Interviewer: The target is an actinomycete antitoxin Xre/MbcA/ParS-like toxin-binding domain-containing protein: MKPTARAKLETYTDPANHYSFRTYDRQSEVDAPLTAADVLSANLLSLKLGWRDAIPMFADGDGPEQRLRVALDAALEELRDAKAFESYESVEALEQAVVSLSAANAATEGVNNWTPVTVSKVLHRRRPQIVPLNDSIVRKFYDVTMEQSATLRASLWHDVRDNEDWLGPLASTTTTSDGRQLSLLRLADILIWMDGMSRN

The starting antibody Fv, numbered sequentially along each chain: VH: EVQLVESGGGLVQPGGSLRLSCAASGFTFIYYIDVWVRQAPGKGLEWVAFIFFGGAAKYYADTMKGRFTISRDNSKNTLYLQMNSLRAEDTAVYYCTRLDILTWIIYVWGQGTLVTVSS VL: DIQMTQSPSSLSASVGDRVTITCSASSSIYYLYWYQQKPGKSPKPWIYRTNNLESGVPSRFSGSGSGTDFTLTISSLQPEDFATYYCQHDNVFVFTFGQGTKVEIK

A model of the two together, with the target as the first chain:
């Protein structure tokens, strides 16, 4: 993966190639609660959420959709000051830091079109330093299921830390459209995803 | 055995301040919200504030906003309620409670601590 | 905010009686919760999500309802059931309790 990593990153971030980097990899509001626009922006990573998946989340009420919205908002708040994914000293420390993400995944029970994939794509955009994307290509790379989010995180954590010496310099060459340095977690996701797309 | 134990209640003058503490023990379930609920003498139950298990996501009843602050110290398994600008209508038994976010029931209640606001 | 109105505010009943307590919401709600409180004690969780009994709650209790109208029923009242029962709703950001229904010895 390392020998082609720069080329993969350049391909993904080039606006001429029509990937979502310049539209998805930006934050509109760091401290605000989740909005319907935040939910629908996950579609930039190939989801098909409609207004029927977003509007009930923000309606008054006490149903499963509103309870999921609270869990997502709590996760945003609890993860506001999280350290970079790779900076946690152990998988156990990482898991403690992301308990609110696991709670949000559990809250998807009984909510149509909401899965750990959906949760990850909604929350990653707002917390890219700590929330891994639960993408099918990335899961295939690690041979894990959608429900094995902790195993996916552990696998990513080991790989990002073991490769930090070249991931770090590579990430520093790339700035998101809103002026942020690319996180090592997002870089790893892009590289694995581009590798899986090229093997198709 | 799971347990919540409140402390810090007492008599205070109007305009005064008081800090309630709640010690948690015996819990293994990690998907929870802690809720302060109060009950004025001879009256029903009223929520005050709640906080998620990580200590950052906090919510307040409208009548308590700006006067009360909920917090927790996870290293001590302790929940707090800082009450400022106290009024006579704040006189109540204050319960520390824990809610399971998977069922959304308040499944554990402390014994309560009495706060009396009187000149 | 949704208001919860319990009826009756109190009732007197004999051991063995069937007792029904109602809880009415000011607008449609999805889930309702019930708590039991004995004098001088803190409330106990009793029924969650409208009709699920908490662990240790006797099977003579049941919960039912939907929309705006909900009930707690005791099929055959026992001496240990004399207490105040509260219904509760939350819209996830606001918790609202009914005013309580006191069940007393006739």
């Amino acid at each position: 993966m390392k020998p082609t990593a720069r080329a993969k990153l350049e391909t993904y971030t080039d606006p001429a190639n029509h990937y979502s980097f310049r539209t998805y990899d930006r934050q509109s509001e760091v401290d605000a609660p989740l909005t319907a626009a935040d939910v629908l922006s996950a579609n930039l990573l190939s989801l098909k959420l409609g207004w029927r998946d977003a509007i009930p989340m923000f309606a008054d009420g006490d149903g499963p959709e509103q309870r999921l919205r609270v869990a997502l908002d709590a996760a945003l708040e609890e993860l506001r000051d999280a350290k970079a994914f790779e900076s946690y000293e152990s998988v156990e420390a990482l898991e403690q830091a992301v308990v609110s993400l696991s709670a949000a995944n559990a809250a998807t029970e009984g909510v149509n079109n909401w899965t750990p994939v959906t949760v990850s794509k909604v929350l990653h955009r707002r917390r890219p330093q700590i929330v891994p994307l639960n993408d099918s290509i990335v899961r295939k790379f690690y041979d894990v299921t959608m429900e094995q989010s902790a195993t996916l995180r552990a696998s990513l954590w080991h790989d990002v830390r073991d490769n930090e010496d070249w991931l770090g310099p590579l990430a520093s060459t790339t700035t998101t459209s809103d002026g942020r340095q690319l996180s090592l977690l997002r870089l790893a996701d892009i590289l694995i995803w581009m590798d899986g797309m090229s093997r198709n | 055995e799971v347990q919540l134990v409140e402390s810090g209640g007492g008599l205070v003058q109007p305009g005064g301040s008081l800090r309630l503490s709640c010690a948690a023990s015996g819990f293994t379930f990690i998907y929870y919200i802690d809720v302060w609920v109060r009950q004025a003498p001879g009256k029903g139950l009223e929520w005050v504030a709640f906080i998620f298990f990580g200590g950052a996501a906090k919510y307040y009843a409208d009548t308590m906003k700006g006067r009360f602050t909920i917090s927790r110290d996870n290293s001590k398994n302790t929940l707090y309620l800082q009450m400022n600008s106290l009024r006579a209508e704040d006189t109540a038994v204050y319960y520390c409670t824990r809610l399971d976010i998977l069922t959304w029931i308040i499944y554990v209640w402390g014994q309560g601590t009495l706060v009396t606001v009187s000149s | 905010d949704i208001q919860m109105t319990q009826s009756p505010s109190s009732l007197s009943a004999s051991v063995g009686d069937r007792v029904t307590i109602t809880c009415s919401a000011s607008s449609s709600i999805y889930y309702l919760y019930w708590y039991q409180q004995k004098p001088g004690k803190s409330p106990k969780p009793w029924i969650y999500r409208t009709n699920n009994l908490e662990s240790g709650v006797p099977s003579r209790f049941s919960g039912s309802g939907s929309g705006t109208d909900f009930t707690l029923t005791i099929s055959s009242l026992q001496p240990e059931d004399f207490a105040t029962y509260y219904c509760q709703h939350d819209n996830v950001f606001v918790f609202t309790f009914g005013q309580g229904t006191k069940v007393e010895i006739k």

Designer: Every structure and outcome here is a model's prediction, untested by experiment.

Interviewer: What does light Y31Q, in CDR-L1, do?

Designer: It comes out behind the starting design, our reference. Light Tyr31 makes a backbone hydrogen bond to target Asp62. Glutamine could keep that, so the ring may matter, but no reliable pose emerges to check.

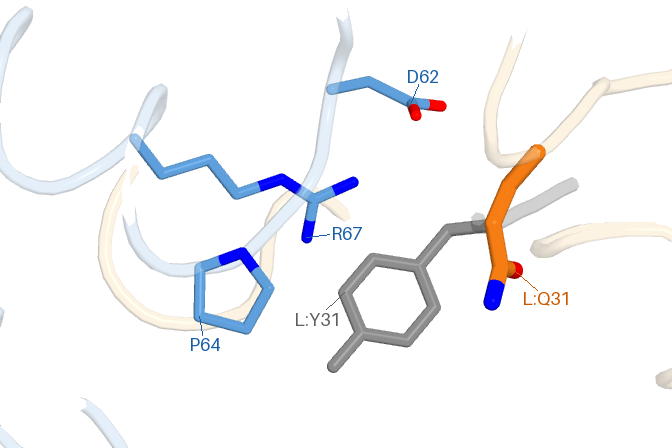
Light Y31Q near target Asp62, Pro64 and Arg67, with the old side chain gray, the new orange and the target blue. In every panel, a dashed line is a polar contact in that particular model; some don't hold up in repeat predictions, and the text doesn't count them.

Interviewer: And heavy A56R in CDR-H2, with heavy L102D in CDR-H3?

Designer: The pair is inferior by the score, with an uncertain pose. Heavy Ala56 nestles against target Glu77 and Glu78, hydrogen-bonding to the latter through its backbone, while heavy Leu102 grazes target Ala106. Arginine may be too bulky despite its complementary charge, or aspartate too polar.

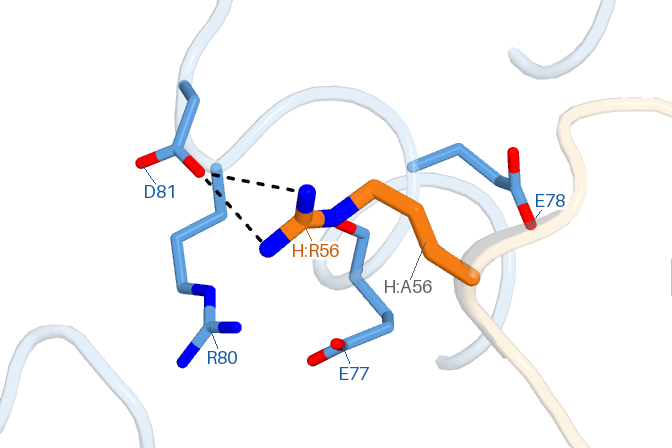
Heavy A56R near target Glu77 and Glu78.

Interviewer: How about heavy F52D in CDR-H2, plus light Y31F?

Designer: That is predicted to be severely damaging, and the complex cannot be placed confidently. Heavy Phe52 covers target Val70 and Ala74, a nonpolar helical patch that probably suits aspartate poorly. Losing the hydroxyl of light Tyr31 may also contribute.

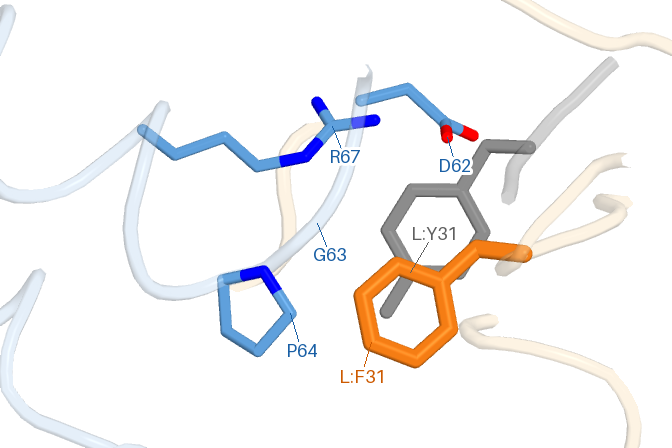
Light Y31F near target Asp62 and Arg67.

Interviewer: What about light Y33H in CDR-L1 and light H89V in CDR-L3?

Designer: This candidate falls far behind in the prediction. Light Tyr33 only brushes target Arg67, and light His89 lies against target Asp62. Valine cannot offer that carboxylate a polar partner, though without a dependable pose this is conjecture.

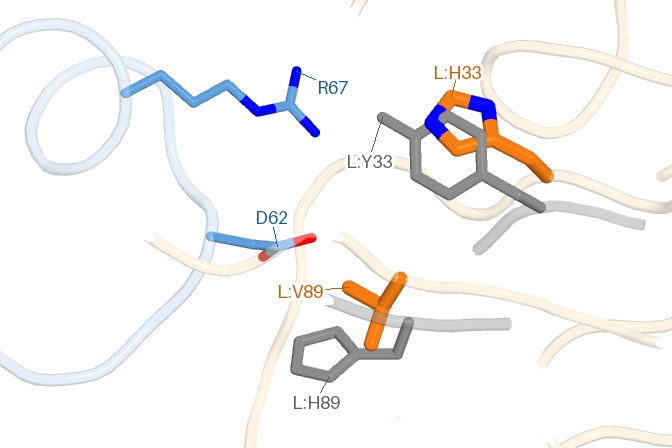
Light H89V and Y33H near target Asp62 and Arg67.

Interviewer: Next, heavy F52W with light F93Y, in CDR-L3?

Designer: It is superior by the score and becomes the reference. Heavy Trp52 keeps target Val70 and Ala74 and adds Ala71. Light Tyr93 stays on target Val70 and turns a packing contact with Arg69 into a hydrogen bond. Heavy Tyr31 and Ile101 also gain target Ala106 and Ala103, respectively. Either swap could be responsible.

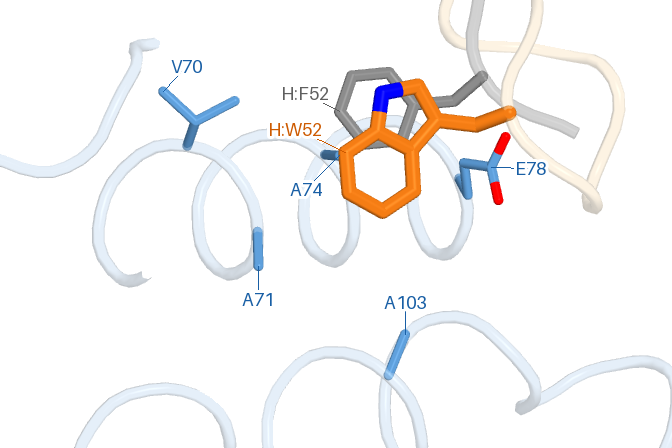
Heavy F52W near target Val70, Ala71 and Ala74.

Interviewer: Then heavy I101N, in CDR-H3, with light Y31H?

Designer: By the score it is far inferior, and its pose is unreliable. Asparagine is probably a poor substitute for heavy Ile101 against nonpolar target Ala103. Light Tyr31, with its backbone bond to target Asp62, changes too, so the blame cannot be divided.

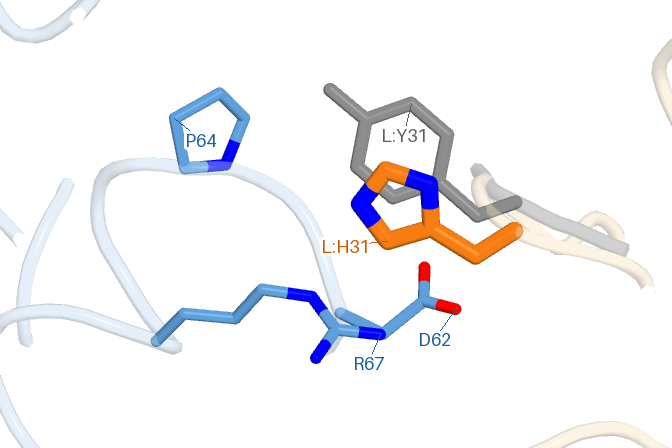
Light Y31H near target Asp62, Pro64 and Arg67.

Interviewer: What happens with heavy Y31N in CDR-H1 and heavy W104F in CDR-H3?

Designer: Together they are predicted to be damaging. Heavy Tyr31 spans target Ser102, Ala103 and Ala106, whereas asparagine holds no lasting contact. Heavy Trp104 leans on target Arg67, which phenylalanine hardly reaches. Heavy Ile30 picks up target Val99, apparently too little compensation for the smaller side chains.

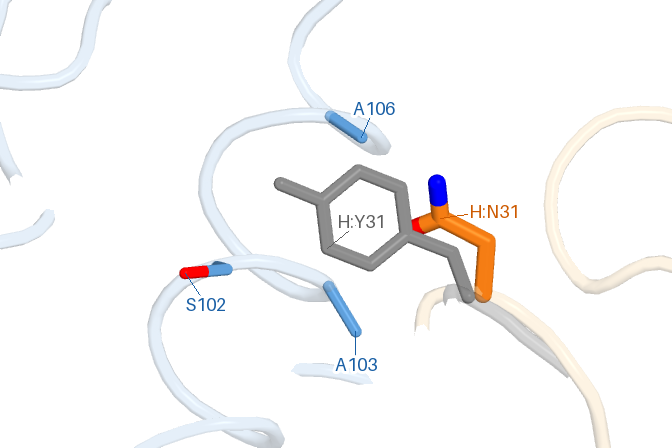
Heavy Y31N near target Ser102, Ala103 and Ala106.

Interviewer: And heavy F53Q alone, in CDR-H2?

Designer: It comes out far ahead, giving a new reference. Phenylalanine rests on target Val99 and Ala103; glutamine keeps Val99 and hydrogen-bonds to Ser102. Heavy Trp52 gains target Glu78 and Ala103, and heavy Ile101 gains Ala106, while heavy Tyr31 loses Ala103 and Ala106 and heavy Trp104 loses Arg67. The slimmer, polar side chain seems to satisfy the serine while letting its neighbors settle.

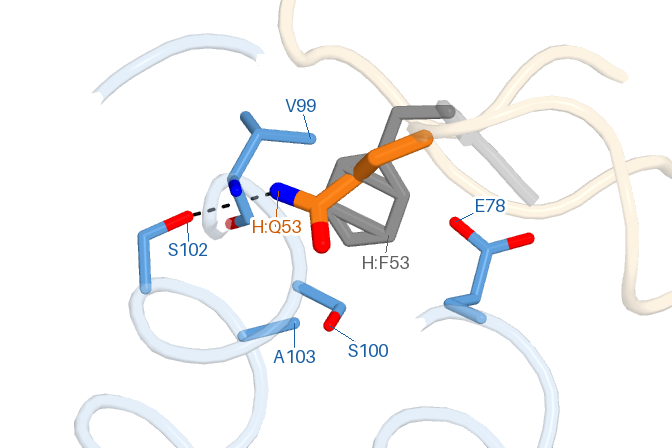
Heavy F53Q near target Val99, Ser102 and Ala103.

Interviewer: What of heavy Q53F with light I29V, in CDR-L1?

Designer: The prediction puts it far behind. Phenylalanine touches target Val99 but cannot bond to Ser102. Heavy Trp52 loses target Ala103 and heavy Ile101 loses Ala106, although heavy Tyr31 regains Ala103 and heavy Trp104 regains Arg67. Light residue 29 only skims target Asp62 either way, so losing glutamine is the likelier cause.

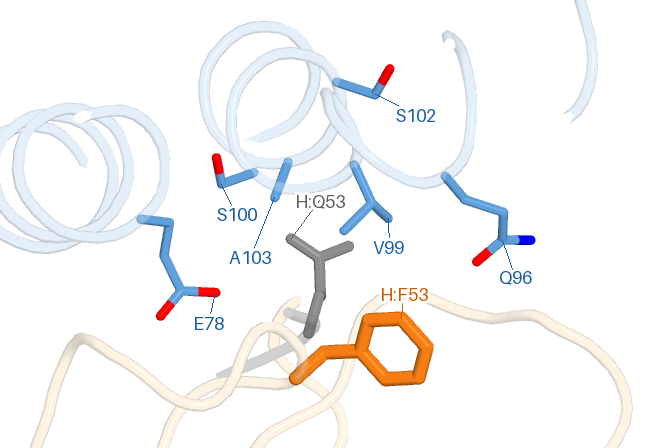
Heavy Q53F near target Val99, Ser102 and Ala103.

Interviewer: How does light Y93W fare?

Designer: It is inferior by the score. Tyrosine's hydrogen bond to target Arg69 and packing on Val70 both disappear, and tryptophan finds no stable replacement. The larger ring may not fit.

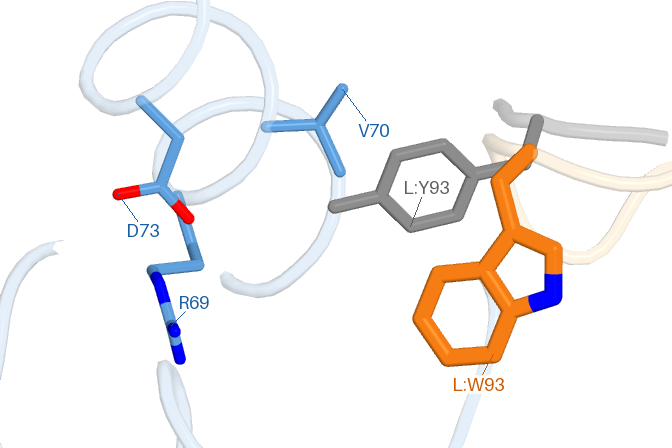
Light Y93W near target Arg69 and Val70.

Interviewer: And heavy A57V, in CDR-H2, with light Y93K?

Designer: This is predicted to be advantageous, and the reference now carries both swaps. Heavy Val57 retains alanine's contacts with target Ala74 and Glu77 and its backbone bond to Glu78, and now packs against Glu78 too. Light Lys93 keeps target Val70 but trades the hydrogen bond for a like charge near Arg69. Heavy Ala56 loses target Glu77, and light Tyr31 its bond to Asp62. Valine's fuller packing may outweigh these costs, but neither swap is isolated.

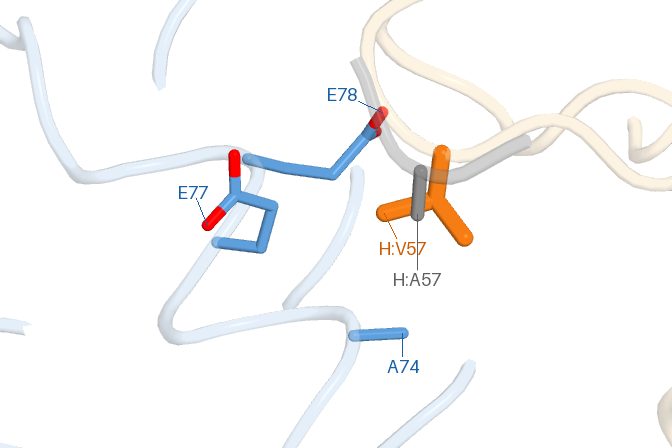
Heavy A57V near target Ala74, Glu77 and Glu78.

Interviewer: What does heavy V57P do?

Designer: It is predicted to be highly damaging. Proline makes no steady target contact and lacks a backbone NH, which probably explains the lost bond to target Glu78. The pose shifts: heavy Trp52 leaves target Ala71, Glu78 and Ala103, while heavy Tyr31 moves onto Ala74 and Glu78, and heavy Phe27 onto Gln96.

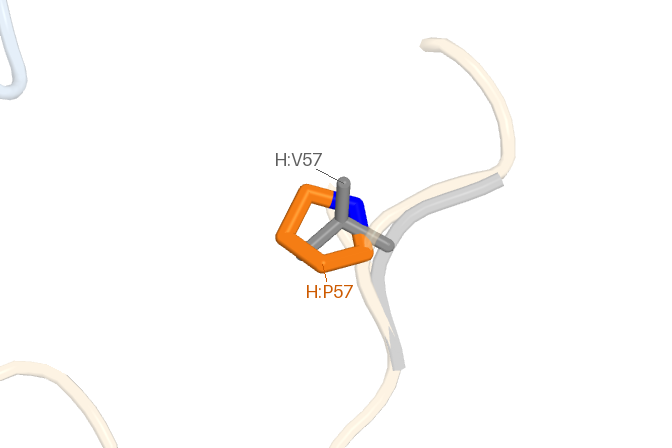
Heavy V57P, with the old binder laid onto the new pose and no target residue close enough to draw.

Interviewer: How about heavy A56E with light K93F?

Designer: That candidate is far inferior by the score, with no trustworthy pose. Glutamate replaces an alanine pressed against target Glu78, inviting repulsion. Phenylalanine removes the charge near target Arg69 and packs on Val70 in the starting design, so I suspect the glutamate more.

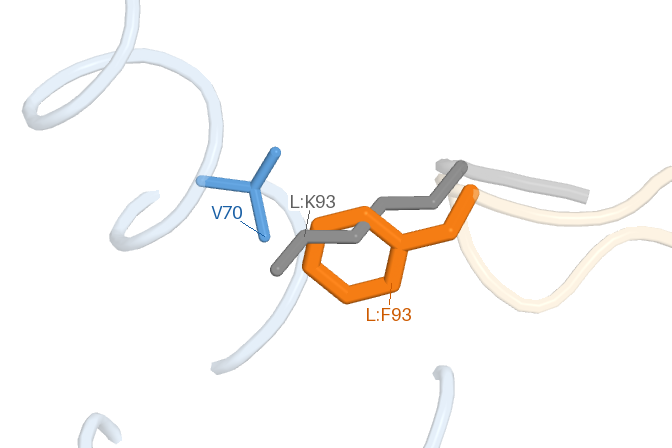
Light K93F near target Val70.

Interviewer: And light V92M, in CDR-L3?

Designer: It is predicted to be tolerated, scoring about level, so the reference keeps valine. Methionine preserves the contacts with target Arg67 and Val70 and reaches Ala71, without evident benefit.

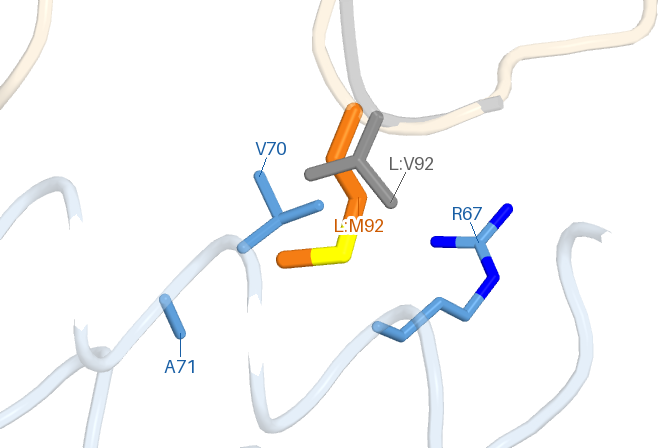
Light V92M near target Arg67, Val70 and Ala71.

Interviewer: Which design is best overall?

Designer: The one carrying heavy F52W, F53Q and A57V and light F93K. It comes out far ahead of the start, with a confidently predicted interface: VH: EVQLVESGGGLVQPGGSLRLSCAASGFTFIYYIDVWVRQAPGKGLEWVAFIWQGGAVKYYADTMKGRFTISRDNSKNTLYLQMNSLRAEDTAVYYCTRLDILTWIIYVWGQGTLVTVSS VL: DIQMTQSPSSLSASVGDRVTITCSASSSIYYLYWYQQKPGKSPKPWIYRTNNLESGVPSRFSGSGSGTDFTLTISSLQPEDFATYYCQHDNVKVFTFGQGTKVEIK

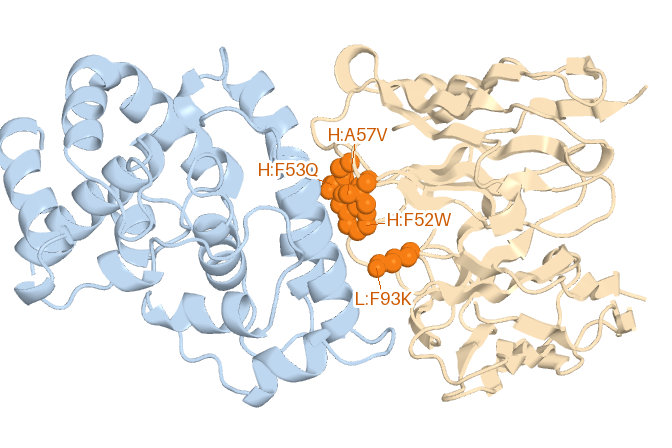
The whole final complex, target pale blue and binder pale orange, with side chains changed from the start as orange spheres.

Interviewer: What does this target want from a binder?

Designer: The predictions favor a CDR-H2 fitted closely to the target's helices: a large aromatic at heavy 52 over Ala71, Ala74 and Ala103, glutamine at heavy 53 for Ser102, and compact residues at heavy 54 to 57 whose backbone bonds to Glu78. Nonpolar heavy Tyr31, Ile101 and Leu102 surfaces cover target Val99 and Ala106.

On the light chain, they favor keeping Tyr30 and His89 at target Asp62, and Tyr31 and the salt-bridging Asp90 at target Arg67. Light 92 accepts valine or methionine against target Val70, and light 93 can reach that residue with tyrosine or lysine.

They disfavor proline at heavy 57, phenylalanine at heavy 53, tryptophan at light 93 and glutamine at light 31. Charges at heavy 52 or 56 and asparagine at heavy 31 or 101 also look worth avoiding, though that evidence comes only from paired swaps.